# Reworking a nanobody against a DUF2019 domain protein, one variant at a time

The target is a DUF2019 domain-containing protein from *Aurantimonas* sp. CSK15Z-1, and the binder is a nanobody of 125 residues.

Target sequence: MTTQPLISLTLQELVAEFVEVSLQQERAERLLEQSKINRAVRRRFEIRDELKCRDGDQRRMLRDLYDHPSSQVQLNAASSTLFHFPEEARQKIEYLSRWEVGLVALEARTLLSALDKRGWVPT

Starting nanobody: QVQLVESGGGLVQAGGSLRLSCAASGRTEAIALTGWFRQAPGKEREFVAAIGWNGGRTYYADSVKGRFTISRDNAKNTVYLQMNSLKPEDTAVYYCAASVLAGSSYYKKEKYLYWGQGTQVTVSS

The two are predicted to dock like this:
């Protein structure tokens, strides 16, 4: 996890940090380390918000993570790009919900349930 | 925090073969794509080949298709470039590069955050 201000990072460095904190989340979940989970998720949201503020809303770059080797990275990327790629991101989340195991699959199913209720719309 | 080290370069006669290796260390779980680029003197660095770390899909520049093969050894975090039927035009410094991004922009050097120091390949006529 970098200590540099996010505004000073390039787009590629921001995406690499998004991947890093997603992997930290994955490890902390396996070890049931709640404070580390919370920290990783909080940091990921900071990175997402910085990407959103970049010219052209650079969260769309996260689409290139849908085929990352880590399923946690895939889920986090798809959930962060539902506004930009609603069909493709949903298809990825559905895939993870059906074919993955453990917490990633549970998170994917929970997200799909939220998306299907009451017309929730990502922004 | 990904480090890449190339090896296997050298001098070879036209028509010969070389095998380049790229060993990855550090935070290798972050890698989604490894590519090879090359740079001849006075020219821009150009795409040669790439391999995905999920499913192992491979990509090649037209100039090397059928002659070069990229492969990956998952147990060793090492990517190989087998170069056959070498031509003098293949003479260049070959660089290994890695990206956290998978997908369609594999040929663009700007998508790769991590780079090795390069290994010289010289093909004599």
């Amino acid at each position: 996890m970098t200590t540099q201000p996010l505004i000073s990072l390039t787009l590629q460095e921001l995406v690499a940090e998004f991947v890093e904190v997603s992997l930290q989340q994955e490890r902390a979940e396996r070890l049931l380390e709640q404070s580390k989970i919370n920290r990783a998720v909080r940091r990921r949201f900071e990175i997402r918000d910085e990407l959103k503020c970049r010219d052209g809303d650079q969260r769309r770059m996260l689409r290139d993570l849908y085929d990352h080797p880590s399923s946690q990275v895939q889920l986090n990327a798809a959930s962060s790009t539902l506004f930009h790629f609603p069909e493709e991101a949903r298809q990825k989340i559905e895939y993870l919900s059906r074919w993955e195991v453990g917490l990633v699959a549970l998170e994917a199913r929970t997200l799909l349930s939220a998306l299907d209720k009451r017309g929730w719309v990502p922004t | 925090q990904v480090q890449l080290v190339e090896s296997g370069g050298g001098l070879v006669q036209a028509g010969g073969s070389l095998r380049l290796s790229c060993a990855a260390s550090g935070r290798t779980e972050a890698i989604a794509l490894t590519g090879w680029f090359r740079q001849a003197p006075g020219k821009e660095r150009e795409f040669v080949a790439a391999i995905g770390w999920n499913g192992g899909r491979t990509y090649y520049a037209d100039s090397v298709k059928g002659r070069f093969t990229i492969s990956r050894d998952n147990a060793k975090n090492t990517v190989y470039l087998q170069m056959n039927s070498l031509k003098p035009e293949d003479t260049a410094v070959y660089y290994c590069a890695a990206s956290v991004l998978a997908g369609s922009s594999y040929y663009k050097k700007e998508k790769y955050l991590y780079w090795g120091q390069g290994t010289q390949v010289t093909v004599s006529s």

Residues are numbered sequentially along each chain, so nanobody positions do not follow an antibody scheme. The structures and effects described here are computed, plausible but untested, and none has been measured.

The site on the target combines helical residues with a short loop. The helical part offers a greasy patch (V15, A16, V19, L23, M61, L65) dotted with polar and acidic residues (Q12, E13, E20, D64, Q74). The loop contributes D67, H68 and P69.

In the starting model, all three of the nanobody's CDRs take part. In CDR1, R27 forms a salt bridge with target E20, the backbone of A30 hydrogen-bonds to H68, and A32 rests on H68. In CDR2, the N54 side chain hydrogen-bonds to the backbone of D67 and lies against P69. In CDR3, V100 and L101 cover the greasy patch, while A102 makes a backbone-to-backbone hydrogen bond with D64.

## 1. I31L + N54S

This variant, with one mutation in CDR1 and one in CDR2, was predicted to bind far worse than the starting design. L31 kept the slight contact with target H68 and P69 that I31 had made. S54 still lay against P69 but lost the hydrogen bond to the backbone of D67, perhaps because serine is shorter than asparagine. A new hydrogen bond from the backbone of E110 to Q12 did not make up for it. With two mutations made together, the blame cannot be assigned firmly. The starting design stayed the best so far.

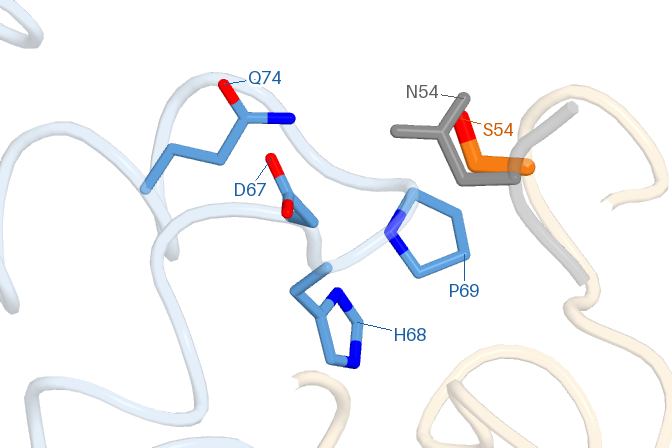
Close-up of N54S, with the old side chain in gray, the new one in orange and target residues D67, H68, P69 and Q74 in blue. Dashes in these pictures mark polar contacts in a single prediction; the discussion ignores those that don't recur across predictions.

## 2. N54Y

Changing N54 alone to tyrosine was also predicted to weaken binding by a large margin. Asparagine had held the backbone of D67 and rested on P69; the model gave no dependable placement for Y54, so its new contacts cannot be read. Tyrosine is much larger, and its bulk may not suit this spot beside the target's loop. N54 was kept.

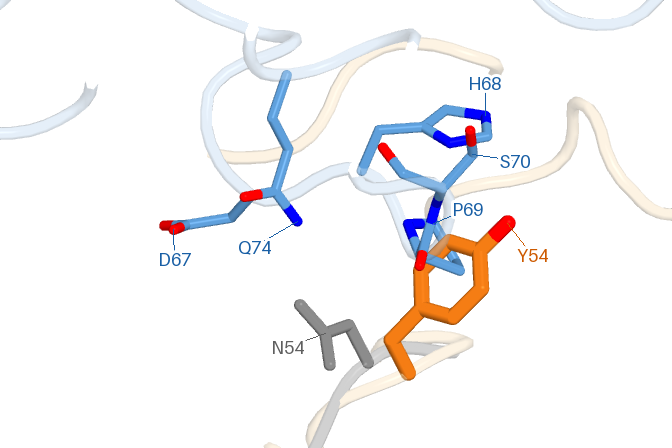
Close-up of N54Y laid onto the earlier design's pose, with target residues D67, H68, P69, S70 and Q74.

## 3. A32T + Y114F

Here a CDR1 mutation was paired with one in CDR3, and the variant was predicted to bind far worse. A32 had rested on target H68, and Y114 had only grazed A16. Neither replacement was placed reliably. Both changes are modest in size, and the contacts do not show which one did the harm. Neither was carried forward.

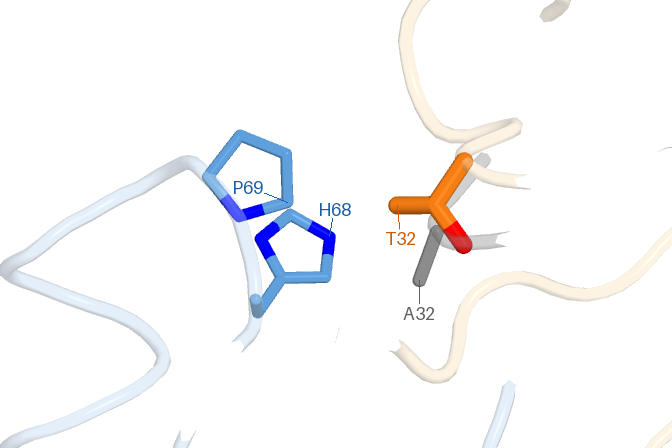
Close-up of A32T, with target residues H68 and P69.

## 4. R27H + N54R

The predicted binding of this variant was far worse than that of the best design so far. R27 had paired its positive charge with the negative charge of target E20, and histidine is at best a weaker partner, being mostly uncharged at neutral pH. At the other site, arginine replaced the asparagine that had bonded to the backbone of D67. Neither new side chain had a trustworthy position, and the two effects cannot be separated. The starting design remained in place.

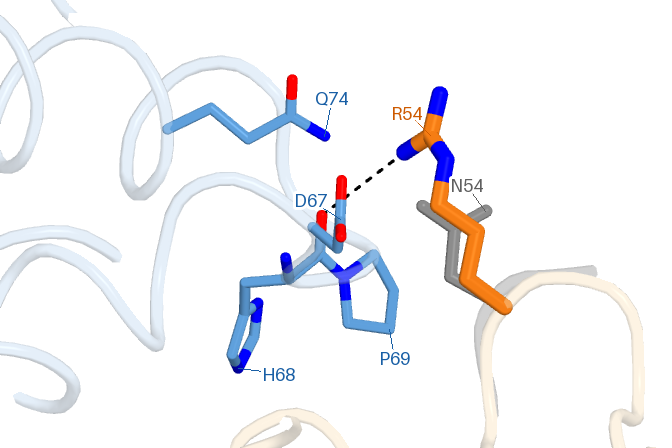
Close-up of N54R, with target residues D67, H68, P69 and Q74.

## 5. E29N

This single CDR1 mutation was predicted to bind far worse. That is a large effect for a residue that had made only light contact with target L23 and H68. Asparagine is shorter than glutamate and carries no charge, but the model did not place N29 with confidence, and the earlier contacts do not explain the size of the drop. E29 stayed.

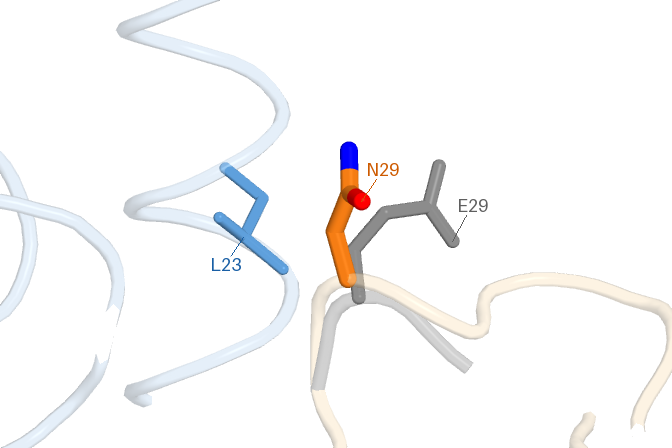
Close-up of E29N, with target residue L23.

## 6. I31E + N54H

Once more the prediction was far worse binding. I31, a greasy residue, had touched H68 and P69 lightly, and glutamate put a negative charge there instead. Histidine replaced N54, whose side chain had bonded to the backbone of D67. The model settled on no clear position for either, so the loss belongs to the pair rather than to one mutation. Both were dropped.

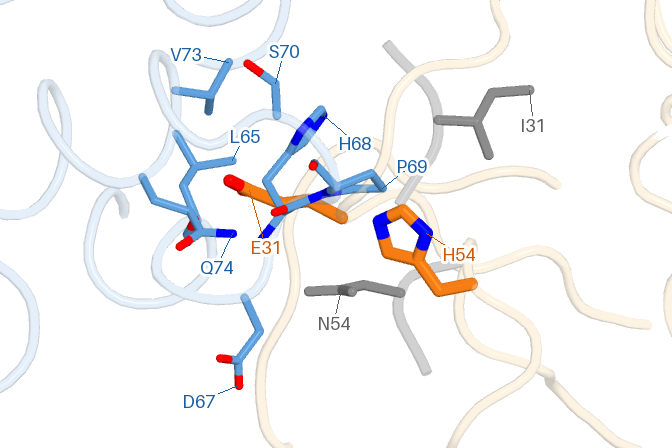
Close-up of N54H and I31E laid onto the earlier design's pose, with target residues including L65, D67, H68, P69 and Q74.

## 7. A32G + L101R

This variant was predicted to bind better than the starting design, and it became the best design so far. G32 kept only a light touch on H68 and P69. In CDR3, L101 had covered V15, D64 and L65; R101 stayed against V15 and D64, formed a salt bridge with D64 and hydrogen-bonded to Q12. The backbone of E110 also bonded to Q12. The opposite charges of R101 and D64 may have helped, though this variant alone cannot divide the credit between its two mutations.

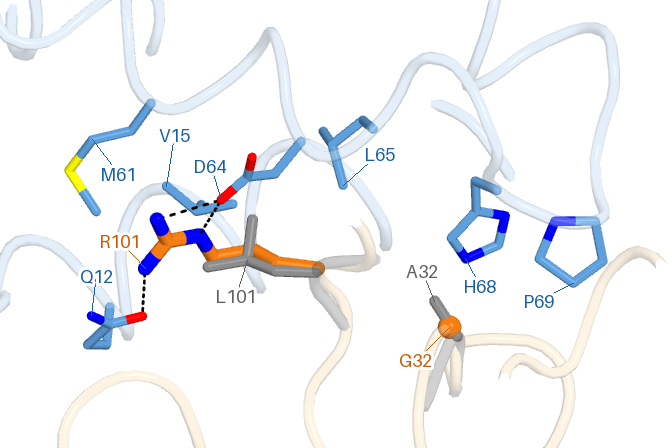
Close-up of L101R and A32G, with target residues Q12, V15, M61, D64, L65, H68 and P69.

## 8. I31T + K111Y

Against the new best design, this variant was predicted to bind far worse. K111, in CDR3, had formed a salt bridge with target D64, which Y111 replaced with a hydrogen bond. T31 held no steady contact. Around the loop, W53 moved onto D67, H68 and P69, while A30 lost its bond to H68 and N54 lost its contacts with D67 and P69. Losing a charge pair and the N54 bond may explain the drop, but the two mutations were not tested apart. G32 and R101 stayed, without these additions.

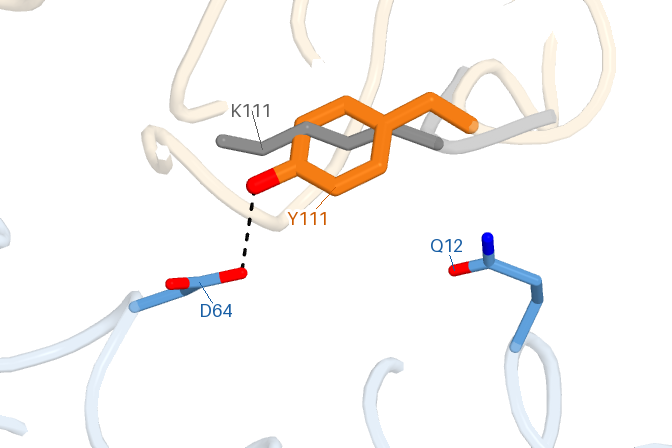
Close-up of K111Y, with target residues Q12 and D64.

## 9. V100S

Replacing V100 with serine was predicted to weaken binding greatly. Valine had sat against V15, A16 and V19, the heart of the target's greasy patch. Serine is small and polar, so it probably offers those residues too little greasy surface, although its own position was not resolved with confidence. V100 was retained.

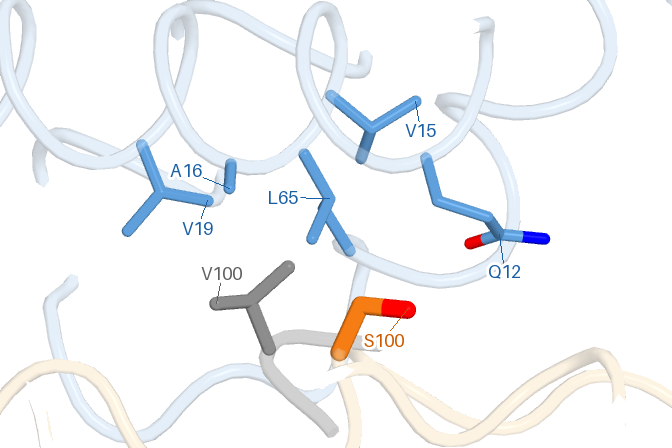
Close-up of V100S laid onto the earlier design's pose, with target residues Q12, V15, A16, V19 and L65.

## 10. G32A

Putting alanine back at position 32 was predicted to leave binding about the same. Both residues touched H68 and P69 only lightly. Since this variant amounts to the starting design plus L101R, it suggests that L101R accounted for most of the gain seen when the two mutations came together. G32 stayed in the best design so far.

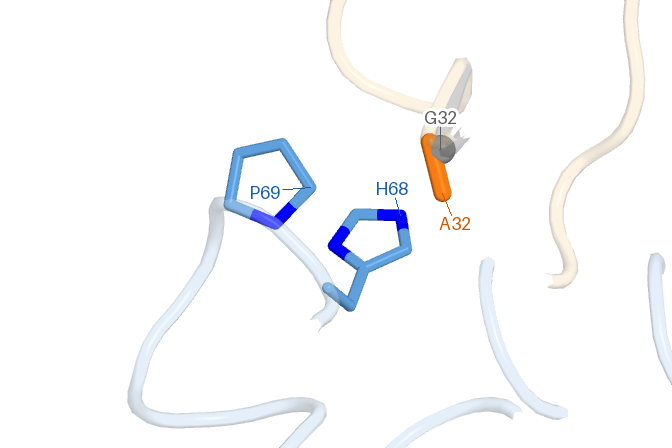
Close-up of G32A, with target residues H68 and P69.

## 11. N54F

Phenylalanine at position 54 was predicted to bind far worse. N54 had bonded to the backbone of D67 and lain against H68 and P69. Phenylalanine is large and its side chain cannot form a hydrogen bond, which may be why it suits this place poorly. The model could not place it dependably, and N54 was kept.

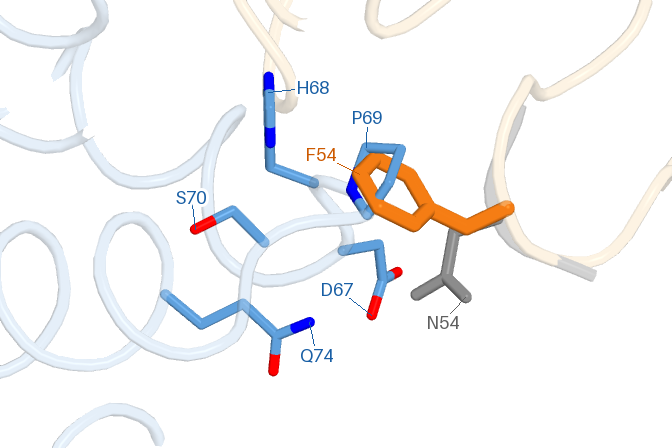
Close-up of N54F laid onto the earlier design's pose, with target residues D67, H68, P69, S70 and Q74.

## 12. R101W

Despite broad new contact, this variant was predicted to bind far worse. W101 covered Q12, V15, M61 and D64, and E29 settled against L23. The salt bridge to D64 and both hydrogen bonds to Q12, from R101 and from the backbone of E110, were gone. Tryptophan's bulk may be awkward here, but the contacts do not settle the matter. R101 stayed.

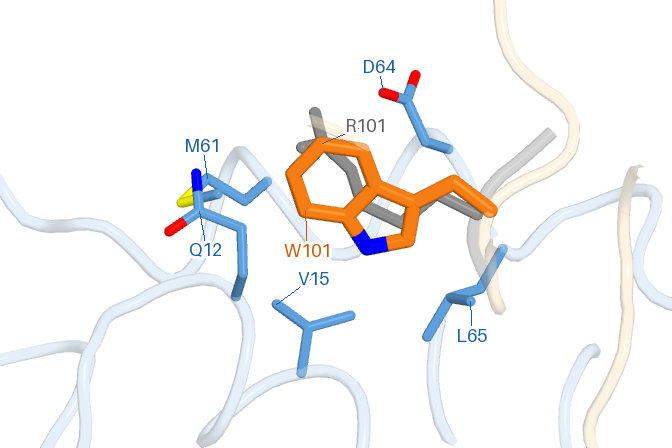
Close-up of R101W, with target residues Q12, V15, M61, D64 and L65.

## 13. W53F + E110Y

This pairing of a CDR2 and a CDR3 mutation was predicted to bind far worse. W53 had only skimmed P69, and E110 had reached Q12 through its backbone, a bond that does not directly depend on the side chain. Neither F53 nor Y110 was placed with confidence, so the contacts explain little and the cause stays open. Neither mutation was adopted.

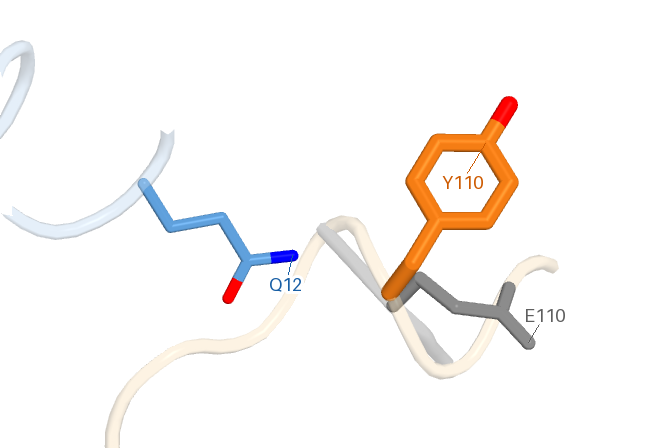
Close-up of E110Y, with target residue Q12.

## 14. L113F

Phenylalanine at position 113 in CDR3 was predicted to bind worse, though the loss was smaller than many of the earlier ones. L113 had lain against target E13; F113 covered both Q12 and E13, and E29 gained contact with L23. R101, however, lost its hydrogen bond to Q12. The larger aromatic ring may crowd this area, but that is only a tentative reading. L113 was kept.

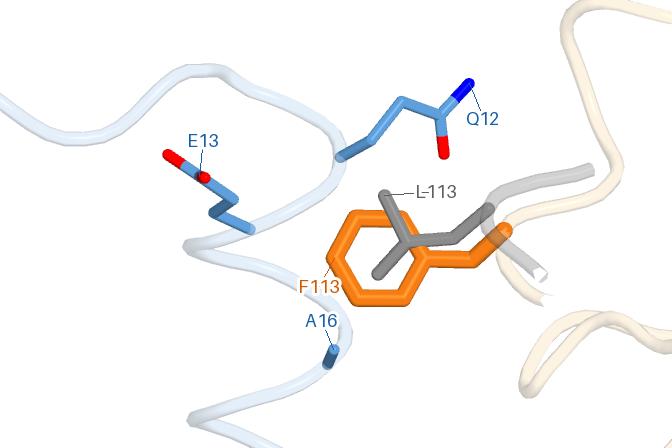
Close-up of L113F, with target residues Q12, E13 and A16.

## 15. R101G

Taking the side chain away at position 101 was predicted to bind better, and G101 joined G32 in the best design so far. This came despite losing the salt bridge to D64, the contact with V15 and both hydrogen bonds to Q12; glycine only grazed D64 and L65. The contacts therefore do not explain the gain. One possibility is that a small residue fits this part of CDR3 more easily than a long, charged one.

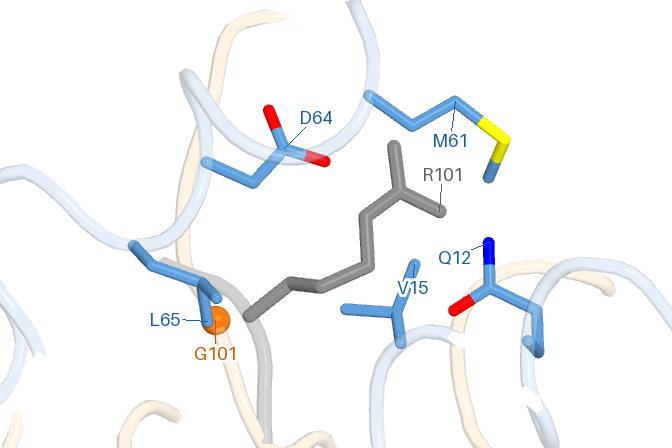
Close-up of R101G, with target residues Q12, V15, M61, D64 and L65.

## 16. R27L + G32D

This CDR1 double variant was predicted to bind far worse. The nanobody's R27 had formed a salt bridge with target E20, although the target's own R27, of like charge, lay nearby. Leucine cannot form that salt bridge, which may account for part of the loss. Aspartate also put a charge where G32 had lightly touched H68 and P69. Neither new residue was placed reliably, and the shares cannot be separated. Both original residues stayed.

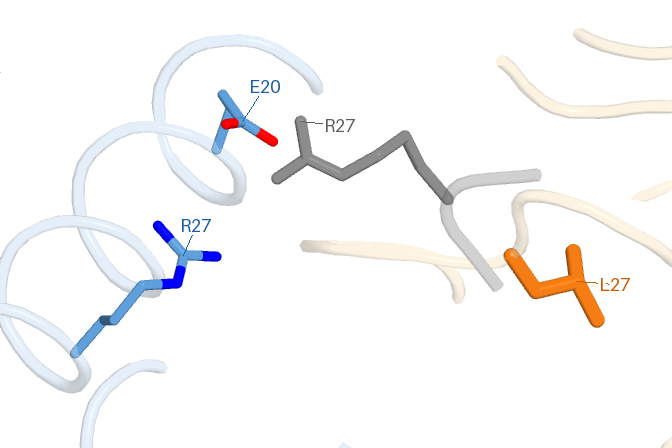
Close-up of R27L laid onto the earlier design's pose, with target residues E20 and R27.

## 17. Y114R

Arginine at position 114, late in CDR3, was predicted to bind better, and the mutation was carried forward. Y114 had made only slight contact with target A16, and R114 held no steady contact at all. Nothing in the contacts accounts for the improvement, so its cause is unknown.

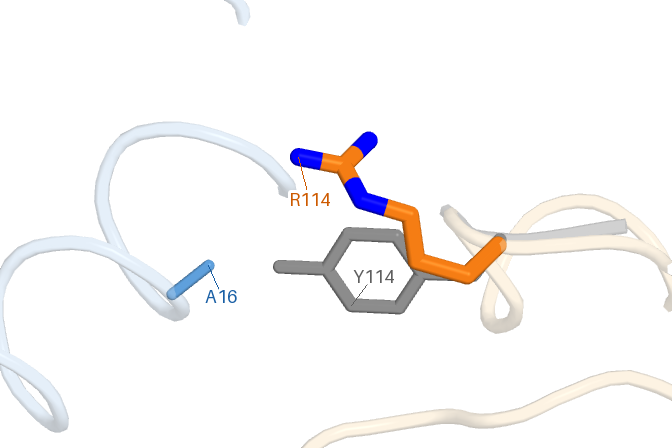
Close-up of Y114R, with target residue A16.

## 18. N54W

Tryptophan in place of N54 was predicted to bind far worse. The asparagine had kept its bond to the backbone of D67 and its place against P69, while W54 had no dependable position. As with the other aromatic residues tried here, size is a plausible obstacle. N54 was retained.

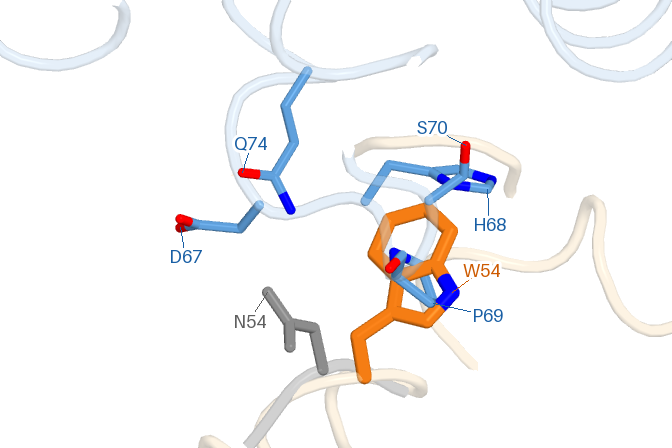
Close-up of N54W laid onto the earlier design's pose, with target residues D67, H68, P69, S70 and Q74.

## The final design

The best design overall carries A32G, L101G and Y114R relative to the start, and is predicted to bind far better than it.

Final nanobody: QVQLVESGGGLVQAGGSLRLSCAASGRTEAIGLTGWFRQAPGKEREFVAAIGWNGGRTYYADSVKGRFTISRDNAKNTVYLQMNSLKPEDTAVYYCAASVGAGSSYYKKEKYLRWGQGTQVTVSS

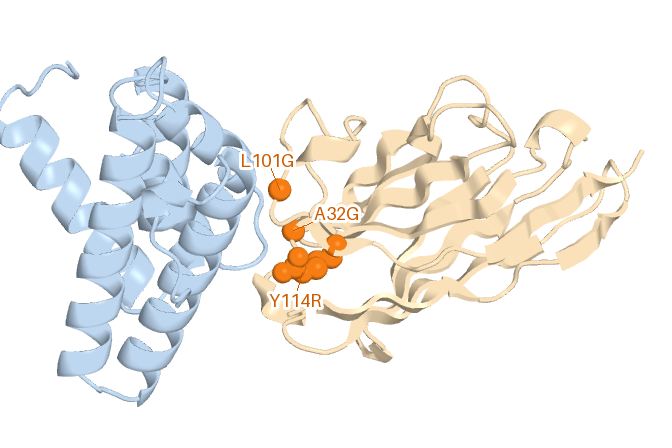
The whole final complex, with the target in pale blue, the nanobody in pale orange and the side chains that differ from the start as orange spheres.

## What this target wants from a binder

The predictions favor a small polar anchor at the target's loop. N54 bonds to the backbone of D67 and rests on P69, and every replacement tried was predicted to be far worse. Tyrosine, phenylalanine and tryptophan failed there on their own; serine, arginine and histidine were tested only alongside other mutations.

On the helical patch, they favor a compact greasy residue at position 100, where valine meets V15, A16, V19 and L65, and leucine over phenylalanine at 113, beside Q12 and E13.

Positive charges suit the target's acidic residues: R27 pairs with E20, and K111 with D64. Both were changed only in double variants, so their importance is likely rather than isolated. E29, now against L23, is also best kept, since asparagine alone was predicted to be far worse.

Position 101 gives a subtler lesson. Arginine appeared to improve on leucine, glycine improved on arginine, and tryptophan was far worse despite touching more of the target. More contact is therefore no guarantee of better predicted binding. At position 32, glycine and alanine were about equal, while threonine and aspartate appeared only in poor double variants. Arginine is favored at 114, for reasons the contacts do not reveal.

For this target, the predictions favor keeping N54, V100 and the charge pairs, avoiding bulky aromatics at 54 and 101, and testing mutations singly wherever the cause is still unclear.